Scientist: The target is ribosome maturation factor RimM from Rhizobiales bacterium UBA3134: MSAAPHEKRLVLAVIGKAHGVRGEVRVRSFVGDPADLGAYGPLSAGRGRSLTPQTIRVLRDGMAVVRFAGIEDRSGAEALNGLELSILRSALPAPDDEDTFYHTDLIGLSAVTSDGLTLGRIVAVHDFGAGDILEIRGEVGQAYYPFTKAVVPSLDLAAGRVVIIPPAETGTEEG

The starting minibinder is: SEELRRRAREVILEIKRIIDEIRRSGRETPEQKRRLRELARELMELFKKIYGPDYEWYPVRARKF

In silico complex, binder last:
């Protein structure tokens, strides 16, 4: 059983130059907290190679210094420069419950109204500090909807679909 | 009400304008970040009023990539 049915790969980081003489490398992380690079188990480095982080020292601007298992000197570290580190989507831990979602799982879903009208696809999930907002791109342009149960009453990852209730469809005007 | 929906559309347009600015420049300024947070908070309050009393976030935000 080699790969999950969905075969989606997530590039989490890119290895840069060697750091010091004990096998450490600089790593540019695409994961929000670079310390989380250690939470996913072995990372694929391409060509059947796997690298497991043993130590991670977070720097700034998405950078970290990482030592990988079995890479103990400068020559080993230098050989890693330029490698992309990835996992299969199936290697992400299950979310805490049915109502919790990874942003990567929301991007690309088809957004429809309750009567089946296509609004577009989710192209981004924004956190501006007040909760998540979905950006949906359709034929008319971008639309933005809070990611709440009232606005998004139904979500089916397997079908690749979310249901949106736009504010214009929420009932009778008061004035 | 129609006034609430009109304001929500205005807030959404301003959010879109700022996001478009960030995408064109390739960077987000602290002022843009603060403004987006304010607009997002206002949008949430408007949506609570438009959608009614049982307004609820999805409980946990997923990790970003």
């Amino acid at each position: 059983m080699s790969a999950a049915p969905h075969e989606k790969r997530l590039v989490l980081a890119v290895i840069g130059k060697a750091h010091g003489v004990r096998g450490e490398v600089r790593v540019r992380s695409f994961v929000g907290d670079p310390a989380d690079l250690g939470a996913y188990g072995p990372l694929s480095a391409g060509r059947g190679r796997s690298l497991t982080p043993q130590t991670i020292r977070v720097l700034r601007d998405g950078m970290a210094v990482v030592r990988f298992a079995g890479i103990e000197d400068r020559s080993g570290a230098e050989a890693l420069n330029g490698l992309e580190l990835s996992i299969l989507r199936s290697a992400l831990p299950a979310p805490d419950d049915e109502d919790t979602f990874y942003h990567t799982d929301l991007i690309g879903l088809s957004a429809v109204t309750s009567d089946g009208l296509t609004l577009g696809r989710i192209v981004a999930v924004h956190d501006f500090g007040a909760g998540d907002i979905l950006e949906i791109r359709g034929e008319v342009g971008q639309a933005y909807y809070p990611f709440t149960k009232a606005v998004v009453p139904s979500l089916d990852l397997a079908a690749g679909r979310v249901v949106i209730i736009p504010p214009a469809e929420t009932g009778t005007e008061e004035g | 009400s129609e006034e609430l929906r009109r304001r929500a559309r205005e807030v959404i347009l301003e959010i879109k304008r700022i996001i478009d600015e960030i995408r064109r420049s390739g960077r987000e300024t602290p002022e843009q970040k603060r403004r987006l947070r304010e607009l997002a908070r206002e949008l949430m309050e408007l949506f609570k009023k438009i959608y009614g009393p049982d307004y609820e976030w999805y409980p946990v935000r997923a990790r970003k990539f």

Colleague: All the structures and binding effects we discuss are computed, not measured.

Scientist: Binder D20 in helix 1 grazes target Q142, and binder Y55, in a loop, rests on target T148 and A150. If D20L and Y55W were made, would binding suffer?

Colleague: Yes, it is predicted to suffer, so the starting design remains our reference. L20 finds no steady partner, W55 trades target A150 for P146, and binder L43 and F47 lose contacts. The larger ring may unsettle its neighbours, though either mutation could be responsible.

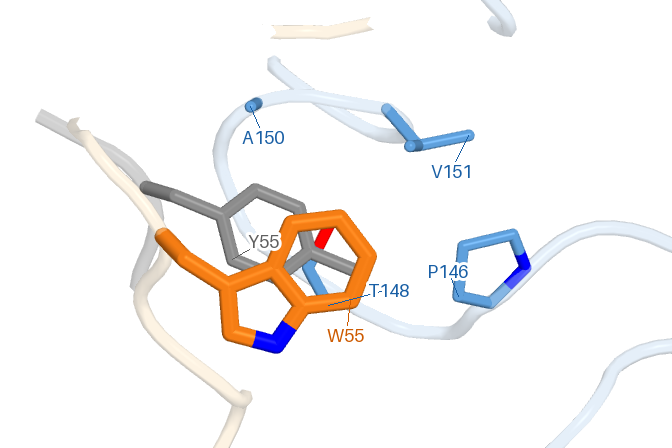
Y55W beside target P146, T148, A150 and V151, with the old side chain gray, the new one orange and target residues blue. These views use one predicted model apiece and draw its polar contacts as dashes; the text follows the consensus of the predictions, so the two can differ.

Scientist: Binder I19 in helix 1 lies against target H126, F128 and Y144, and loop residue R63 against target Y102. Would I19V with R63L be a gain or a loss?

Colleague: Neither, in the predictions, and the reference stays. The shorter V19 lets go of target Y144, while L63 adds target V31 and L92. A hydrophobic loss and gain may cancel.

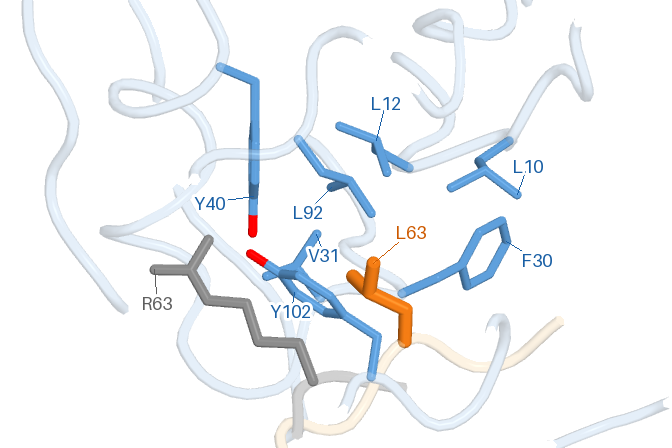
R63L near target V31, L92 and Y102, with the old binder laid onto the new pose.

Scientist: Binder R23 forms a salt bridge with target E135. In helix 2, L43 touches target P146, and Y51 sits among target A150, V151, I165, P167 and T170, hydrogen-bonding to I165's backbone. Do R23M, L43V and Y51M compromise binding?

Colleague: Yes, predicted binding falls sharply, and they are dropped. The binder has no reliable placement, so its new contacts are unknown. Losing both a charge pair and a hydrogen-bonding ring is a plausible cause.

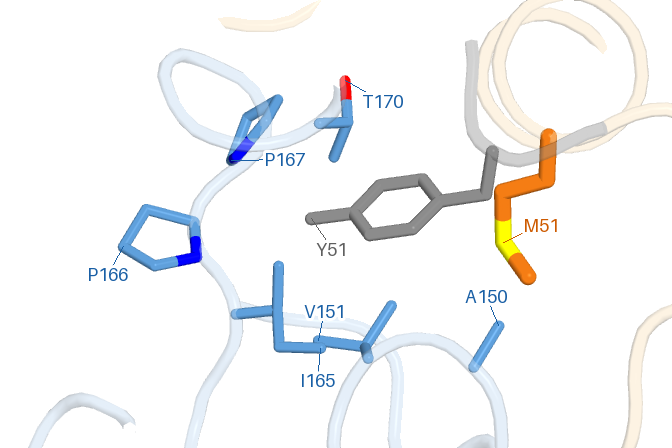
Y51M near target A150, V151, I165 and P167, with the variant laid onto the earlier design's pose.

Scientist: Binder R5 in helix 1 hydrogen-bonds to target T170 and P167's backbone, while loop residue E56 pairs backbones with target K149. If R5K and E56Y were made, would binding suffer?

Colleague: Yes, heavily in the model, so neither is kept. K5 only brushes its old partners, Y56 has no lasting contact, and binder I50 loses target P167 and T170. Lysine keeps the charge but perhaps cannot replace arginine's spread of hydrogen-bond donors.

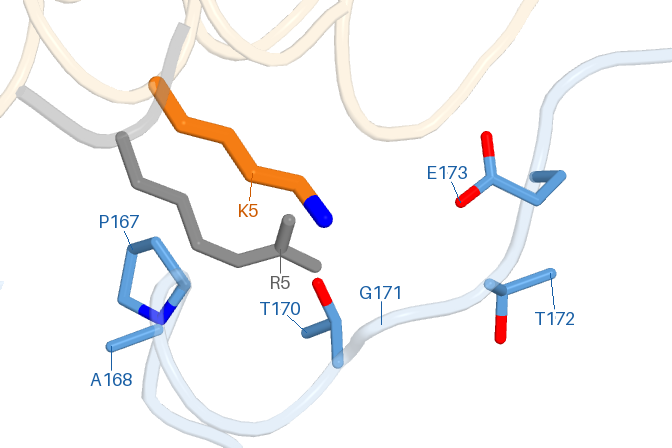
R5K beside target P167 and T170.

Scientist: Would L43Q with R63Q be a gain or a loss, given that these binder residues touch target P146 and Y102, respectively?

Colleague: A predicted loss, and the reference stands. Q43 keeps target P146 and bonds to Y144's backbone, but Q63 leaves target Y102 and merely skims H103. Binder M44 also loses target I133. The new hydrogen bond may not repay the lost packing.

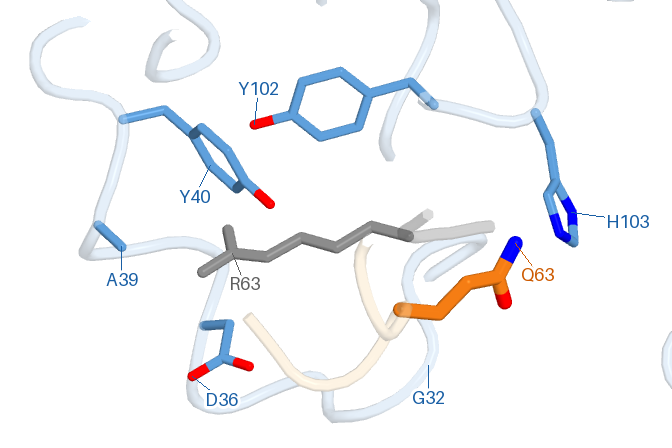
R63Q near target Y102 and H103.

Scientist: Binder K16 in helix 1 leans on target Q142 and Y144. Loop residue W57 spans target A130 to D132 and P146 to T148. Do K16R and W57Y compromise binding?

Colleague: No, predicted binding matches the reference, which we keep. R16 adds a hydrogen bond to target Q142's backbone, while Y57 retains only target T148. Either that bond compensates, or the tryptophan matters less than its footprint suggests.

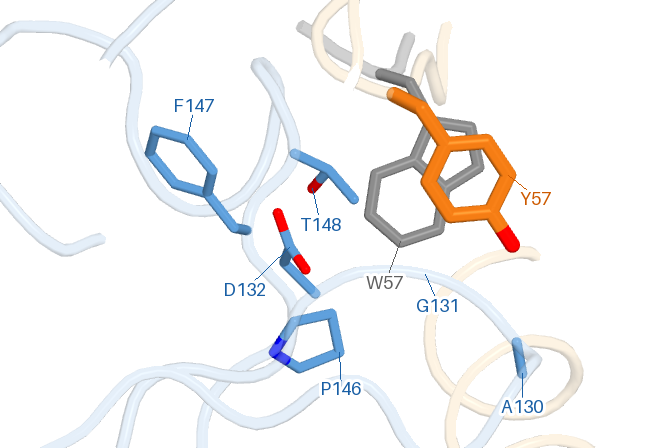
W57Y among target A130 to D132 and P146 to T148.

Scientist: Binder Y55 rests on target T148 and A150, strand residue P59 on target D99, and loop residue A62 hardly reaches target F101 and H103. If Y55Q, P59R and A62L were made, would binding suffer?

Colleague: No, it is predicted to improve, and this becomes the reference. Q55 hydrogen-bonds to target T148. R59 forms a salt bridge with target D97, bonds to T100, and pairs backbones with D99 and F101. L62 settles against target Y40, L92 and Y102, and binder V60 and R61 also engage. Proline has no backbone NH, so replacing it may let the strands pair, but the three mutations share the credit.

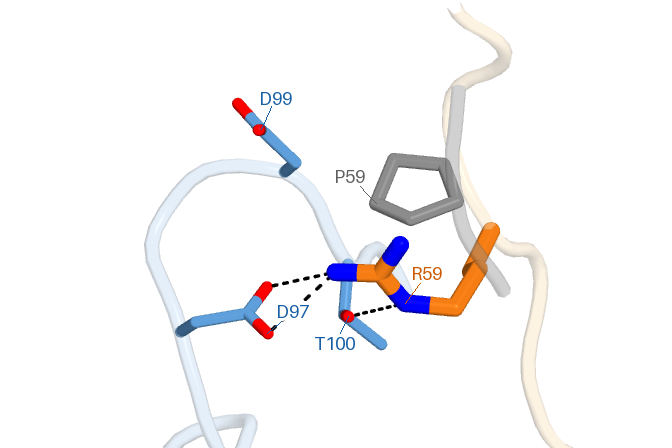
P59R beside target D97, D99 and T100, with the old binder laid onto the new pose.

Scientist: Binder I50 in helix 2 touches target P167, and Q55 now bonds to target T148. Would I50V with Q55K be a gain or a loss?

Colleague: A large predicted loss, so both are discarded. V50 still touches target P167 and adds T170, but K55 has no stable partner, and binder F47 loses target V151. The missing hydrogen bond is a suspect, though the contacts hardly explain so large a drop.

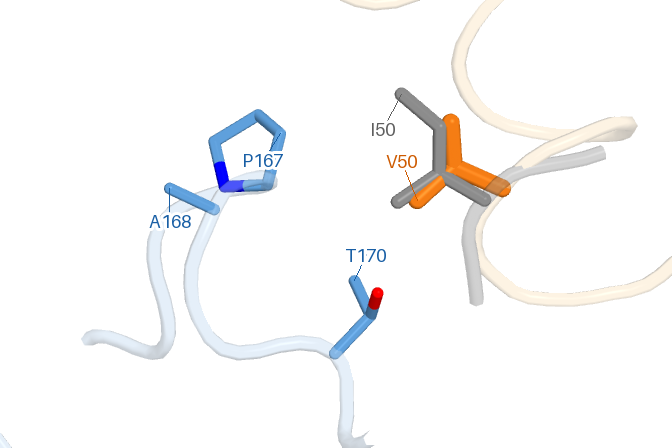
I50V beside target P167, A168 and T170.

Scientist: Binder I12 in helix 1 contacts target Y144, R23 pairs with target E135, and terminal F65 lies on target F30 and G32. Do I12K, R23K and F65Y compromise binding?

Colleague: Yes, in the predictions they do, and none carries forward. K12 scarcely meets target Y144, and K23 loses the salt bridge while remaining near positive target R137. Y65 gains hydrogen bonds to the backbones of target F30 and G62, apparently too little to compensate.

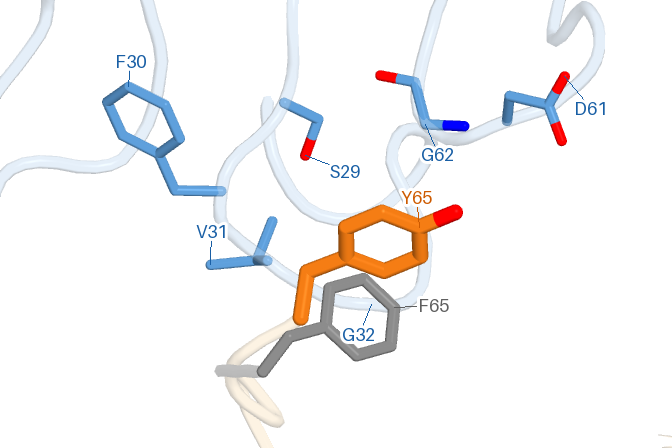
F65Y near target F30, V31, G32 and G62.

Scientist: Binder R37 in helix 2 lies against target F128, and E56 now holds target K149 by both backbone pairing and a salt bridge. If R37T and E56Y were made, would binding suffer?

Colleague: Yes, modelled binding weakens, so the reference is unchanged. T37 swaps packing on target F128 for a bond to its backbone. Y56 keeps the backbone pairing this time but cannot form the salt bridge. Both rounds with E56Y fare worse, hinting that the acid helps, though neither isolates it.

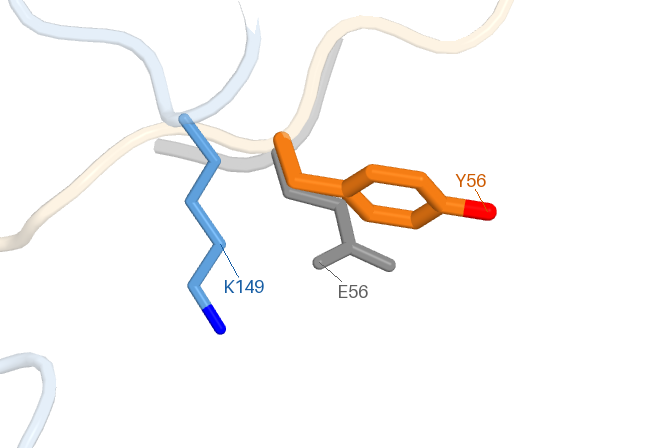
E56Y beside target K149.

Scientist: Binder A40 in helix 2 also touches target F128, and F65 lies on target F30 and G32. Would A40Q with F65M be a gain or a loss?

Colleague: Neither one is predicted, and we stay with the reference. Q40 hydrogen-bonds along the target backbone from F128 to G131, and M65 adds target V31 and G62, but binder I15 loses target F128. Burying a polar group costs it its water, which may offset the new bonds.

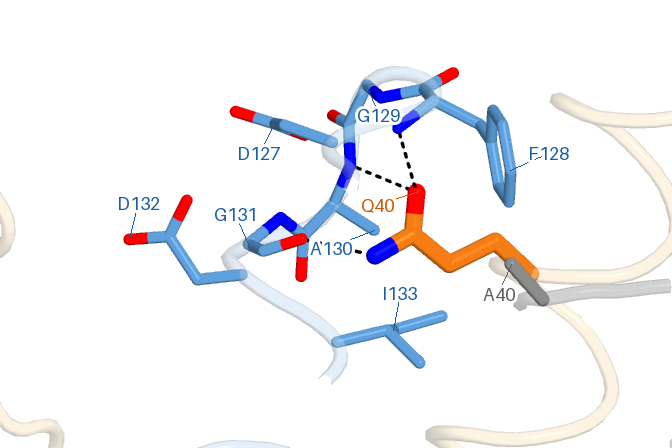
A40Q beside the target stretch from D127 to I133.

Scientist: Binder R9 in helix 1 has no steady partner, R23 pairs with target E135, and Y51 nestles against target A150, V151, I165 and P167. Do R9D, R23K and Y51Q compromise binding?

Colleague: Yes, severely in the model, and all are dropped. D9 stays unengaged, and K23 again loses the salt bridge. Q51 bonds to the backbones of target I165 and P166 but gives up the ring's packing, suggesting that hydrogen bonds alone do not satisfy this hydrophobic patch.

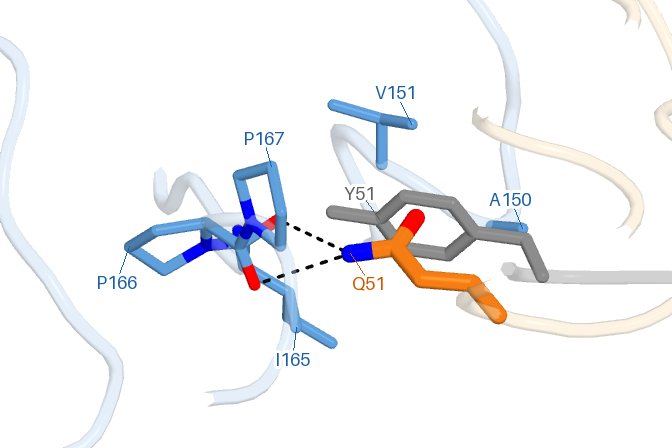
Y51Q near target A150, V151, I165, P166 and P167.

Scientist: Binder K16 contacts target Q142 and Y144, strand residue V60 touches target H103, L106, D132 and F147, and L62 sits against target Y40, L92 and Y102. If K16Q, V60P and L62A were made, would binding suffer?

Colleague: Yes, it is expected to, so the reference holds. Q16 preserves the old contacts, but P60 loses target L106 and F147, and A62 keeps only target Y102. Binder R61 also loses its backbone bond to target H103. Proline probably distorts the strand while alanine leaves hydrophobic surface uncovered.

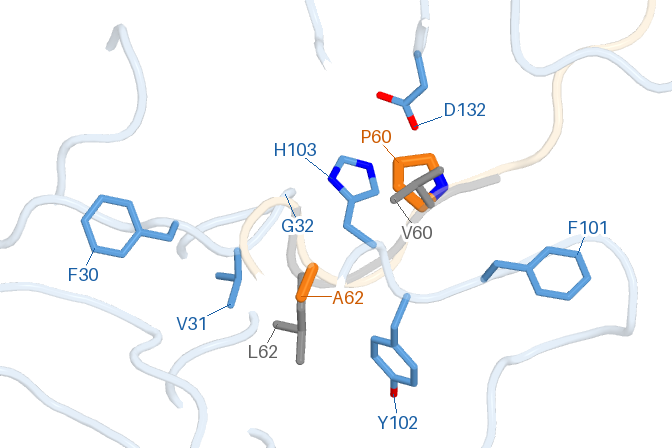
L62A and V60P near target F101, Y102, H103 and D132.

Scientist: Binder I12 contacts target Y144, while loop residue K64 touches target H103 and bonds to target V11's backbone. Would I12E with K64L be a gain or a loss?

Colleague: A predicted gain, making this the new reference. E12 hydrogen-bonds to target Y144's backbone and lies against Y144 and Y145. L64 moves onto target V31, a natural partner for leucine. Glutamate can accept a backbone hydrogen bond, unlike the isoleucine or lysine side chains, but either mutation could drive the gain.

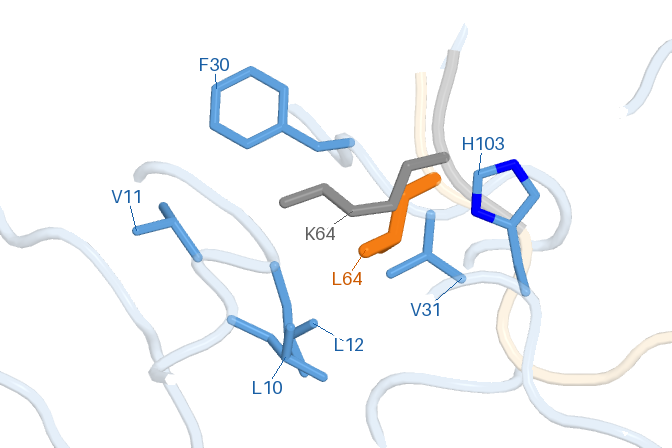
K64L near target V11, V31 and H103.

Scientist: Binder R41 in helix 2 grazes target A130. Loop residue Y58 touches target D99, F101, F147 to K149, V152 and L155, and bonds to the backbones of F147 and V152. Do R41N and Y58T compromise binding?

Colleague: Yes, predicted binding declines, and neither is kept. N41 is just as peripheral, while T58 retains only target D99, F101 and F147. Threonine is probably too short to fill the site or reach target V152.

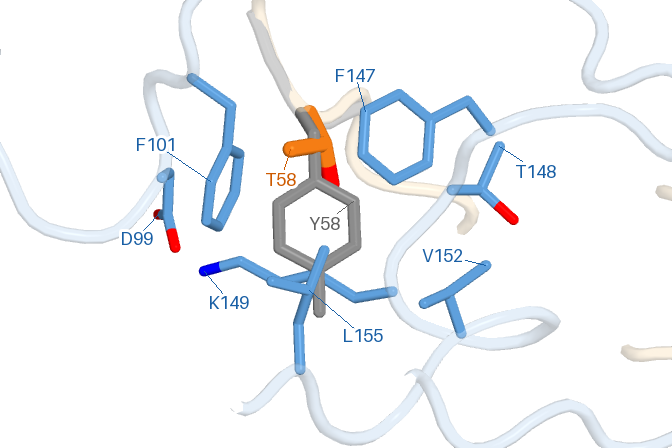
Y58T among target D99, F101, F147 to K149, V152 and L155.

Scientist: Binder R5 bonds to target P167 and T170, R9 has no regular contact, and R37 lies against target F128. If R5Q, R9N and R37I were made, would binding suffer?

Colleague: Yes, the predicted loss is large, so they are dropped. Q5 still touches target P167 but trades its old hydrogen bonds for one to target E173. N9 remains unengaged, I37 only skims target F128, and binder E12 and F47 lose contacts. As with K5, lost bonds to target P167 and T170 may contribute.

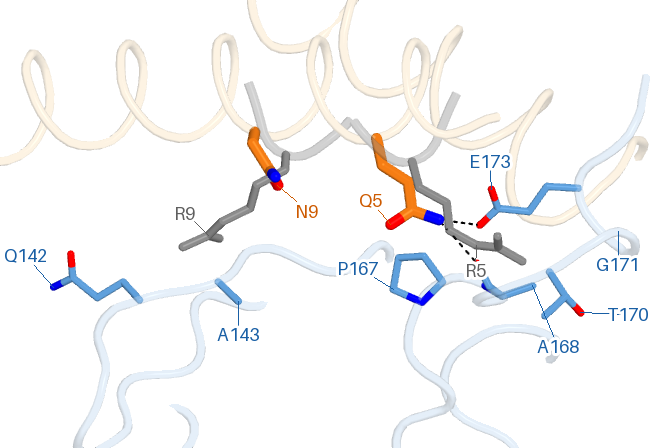
R5Q and R9N near target Q142, P167, T170 and E173.

Scientist: Which design comes out best overall?

Colleague: The one carrying I12E, Y55Q, P59R, A62L and K64L, with a confidently modelled interface and far better predicted binding than the start: SEELRRRAREVELEIKRIIDEIRRSGRETPEQKRRLRELARELMELFKKIYGPDQEWYRVRLRLF

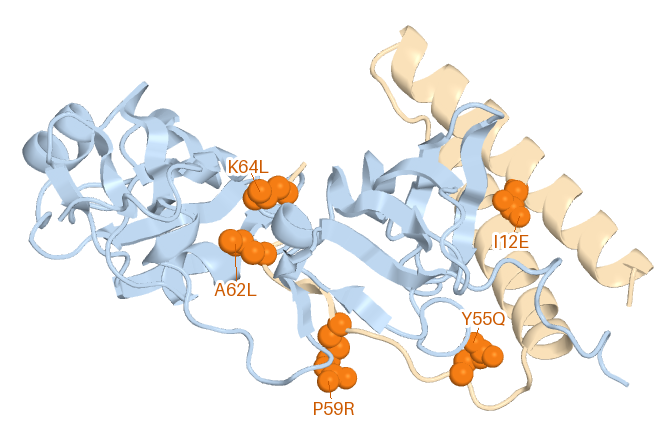
The final complex, with the target pale blue, the binder pale orange and side chains that differ from the start as orange spheres.

Scientist: What does this target want from a binder?

Colleague: The predictions favor a binder strand at 59 to 61 paired with target D99 to H103, with arginine at 59 reaching target D97 and hydrophobic side chains at 60, 62 and 64. They favor tyrosines at binder 51 and 58, combining ring packing with bonds to the target backbone, and hydrophobic helix faces against target F128, Y144 and P146.

Around that core, they favor binder R5 for target P167 and T170, R23 for target E135, E12 for target Y144's backbone, Q55 for target T148 and E56 for target K149. They disfavor proline in the strand, smaller replacements for those tyrosines, and lysine at 5, 12, 23 or 55. Binder 57 and 65 look more tolerant. Since every round combines mutations, each single-position preference remains an inference.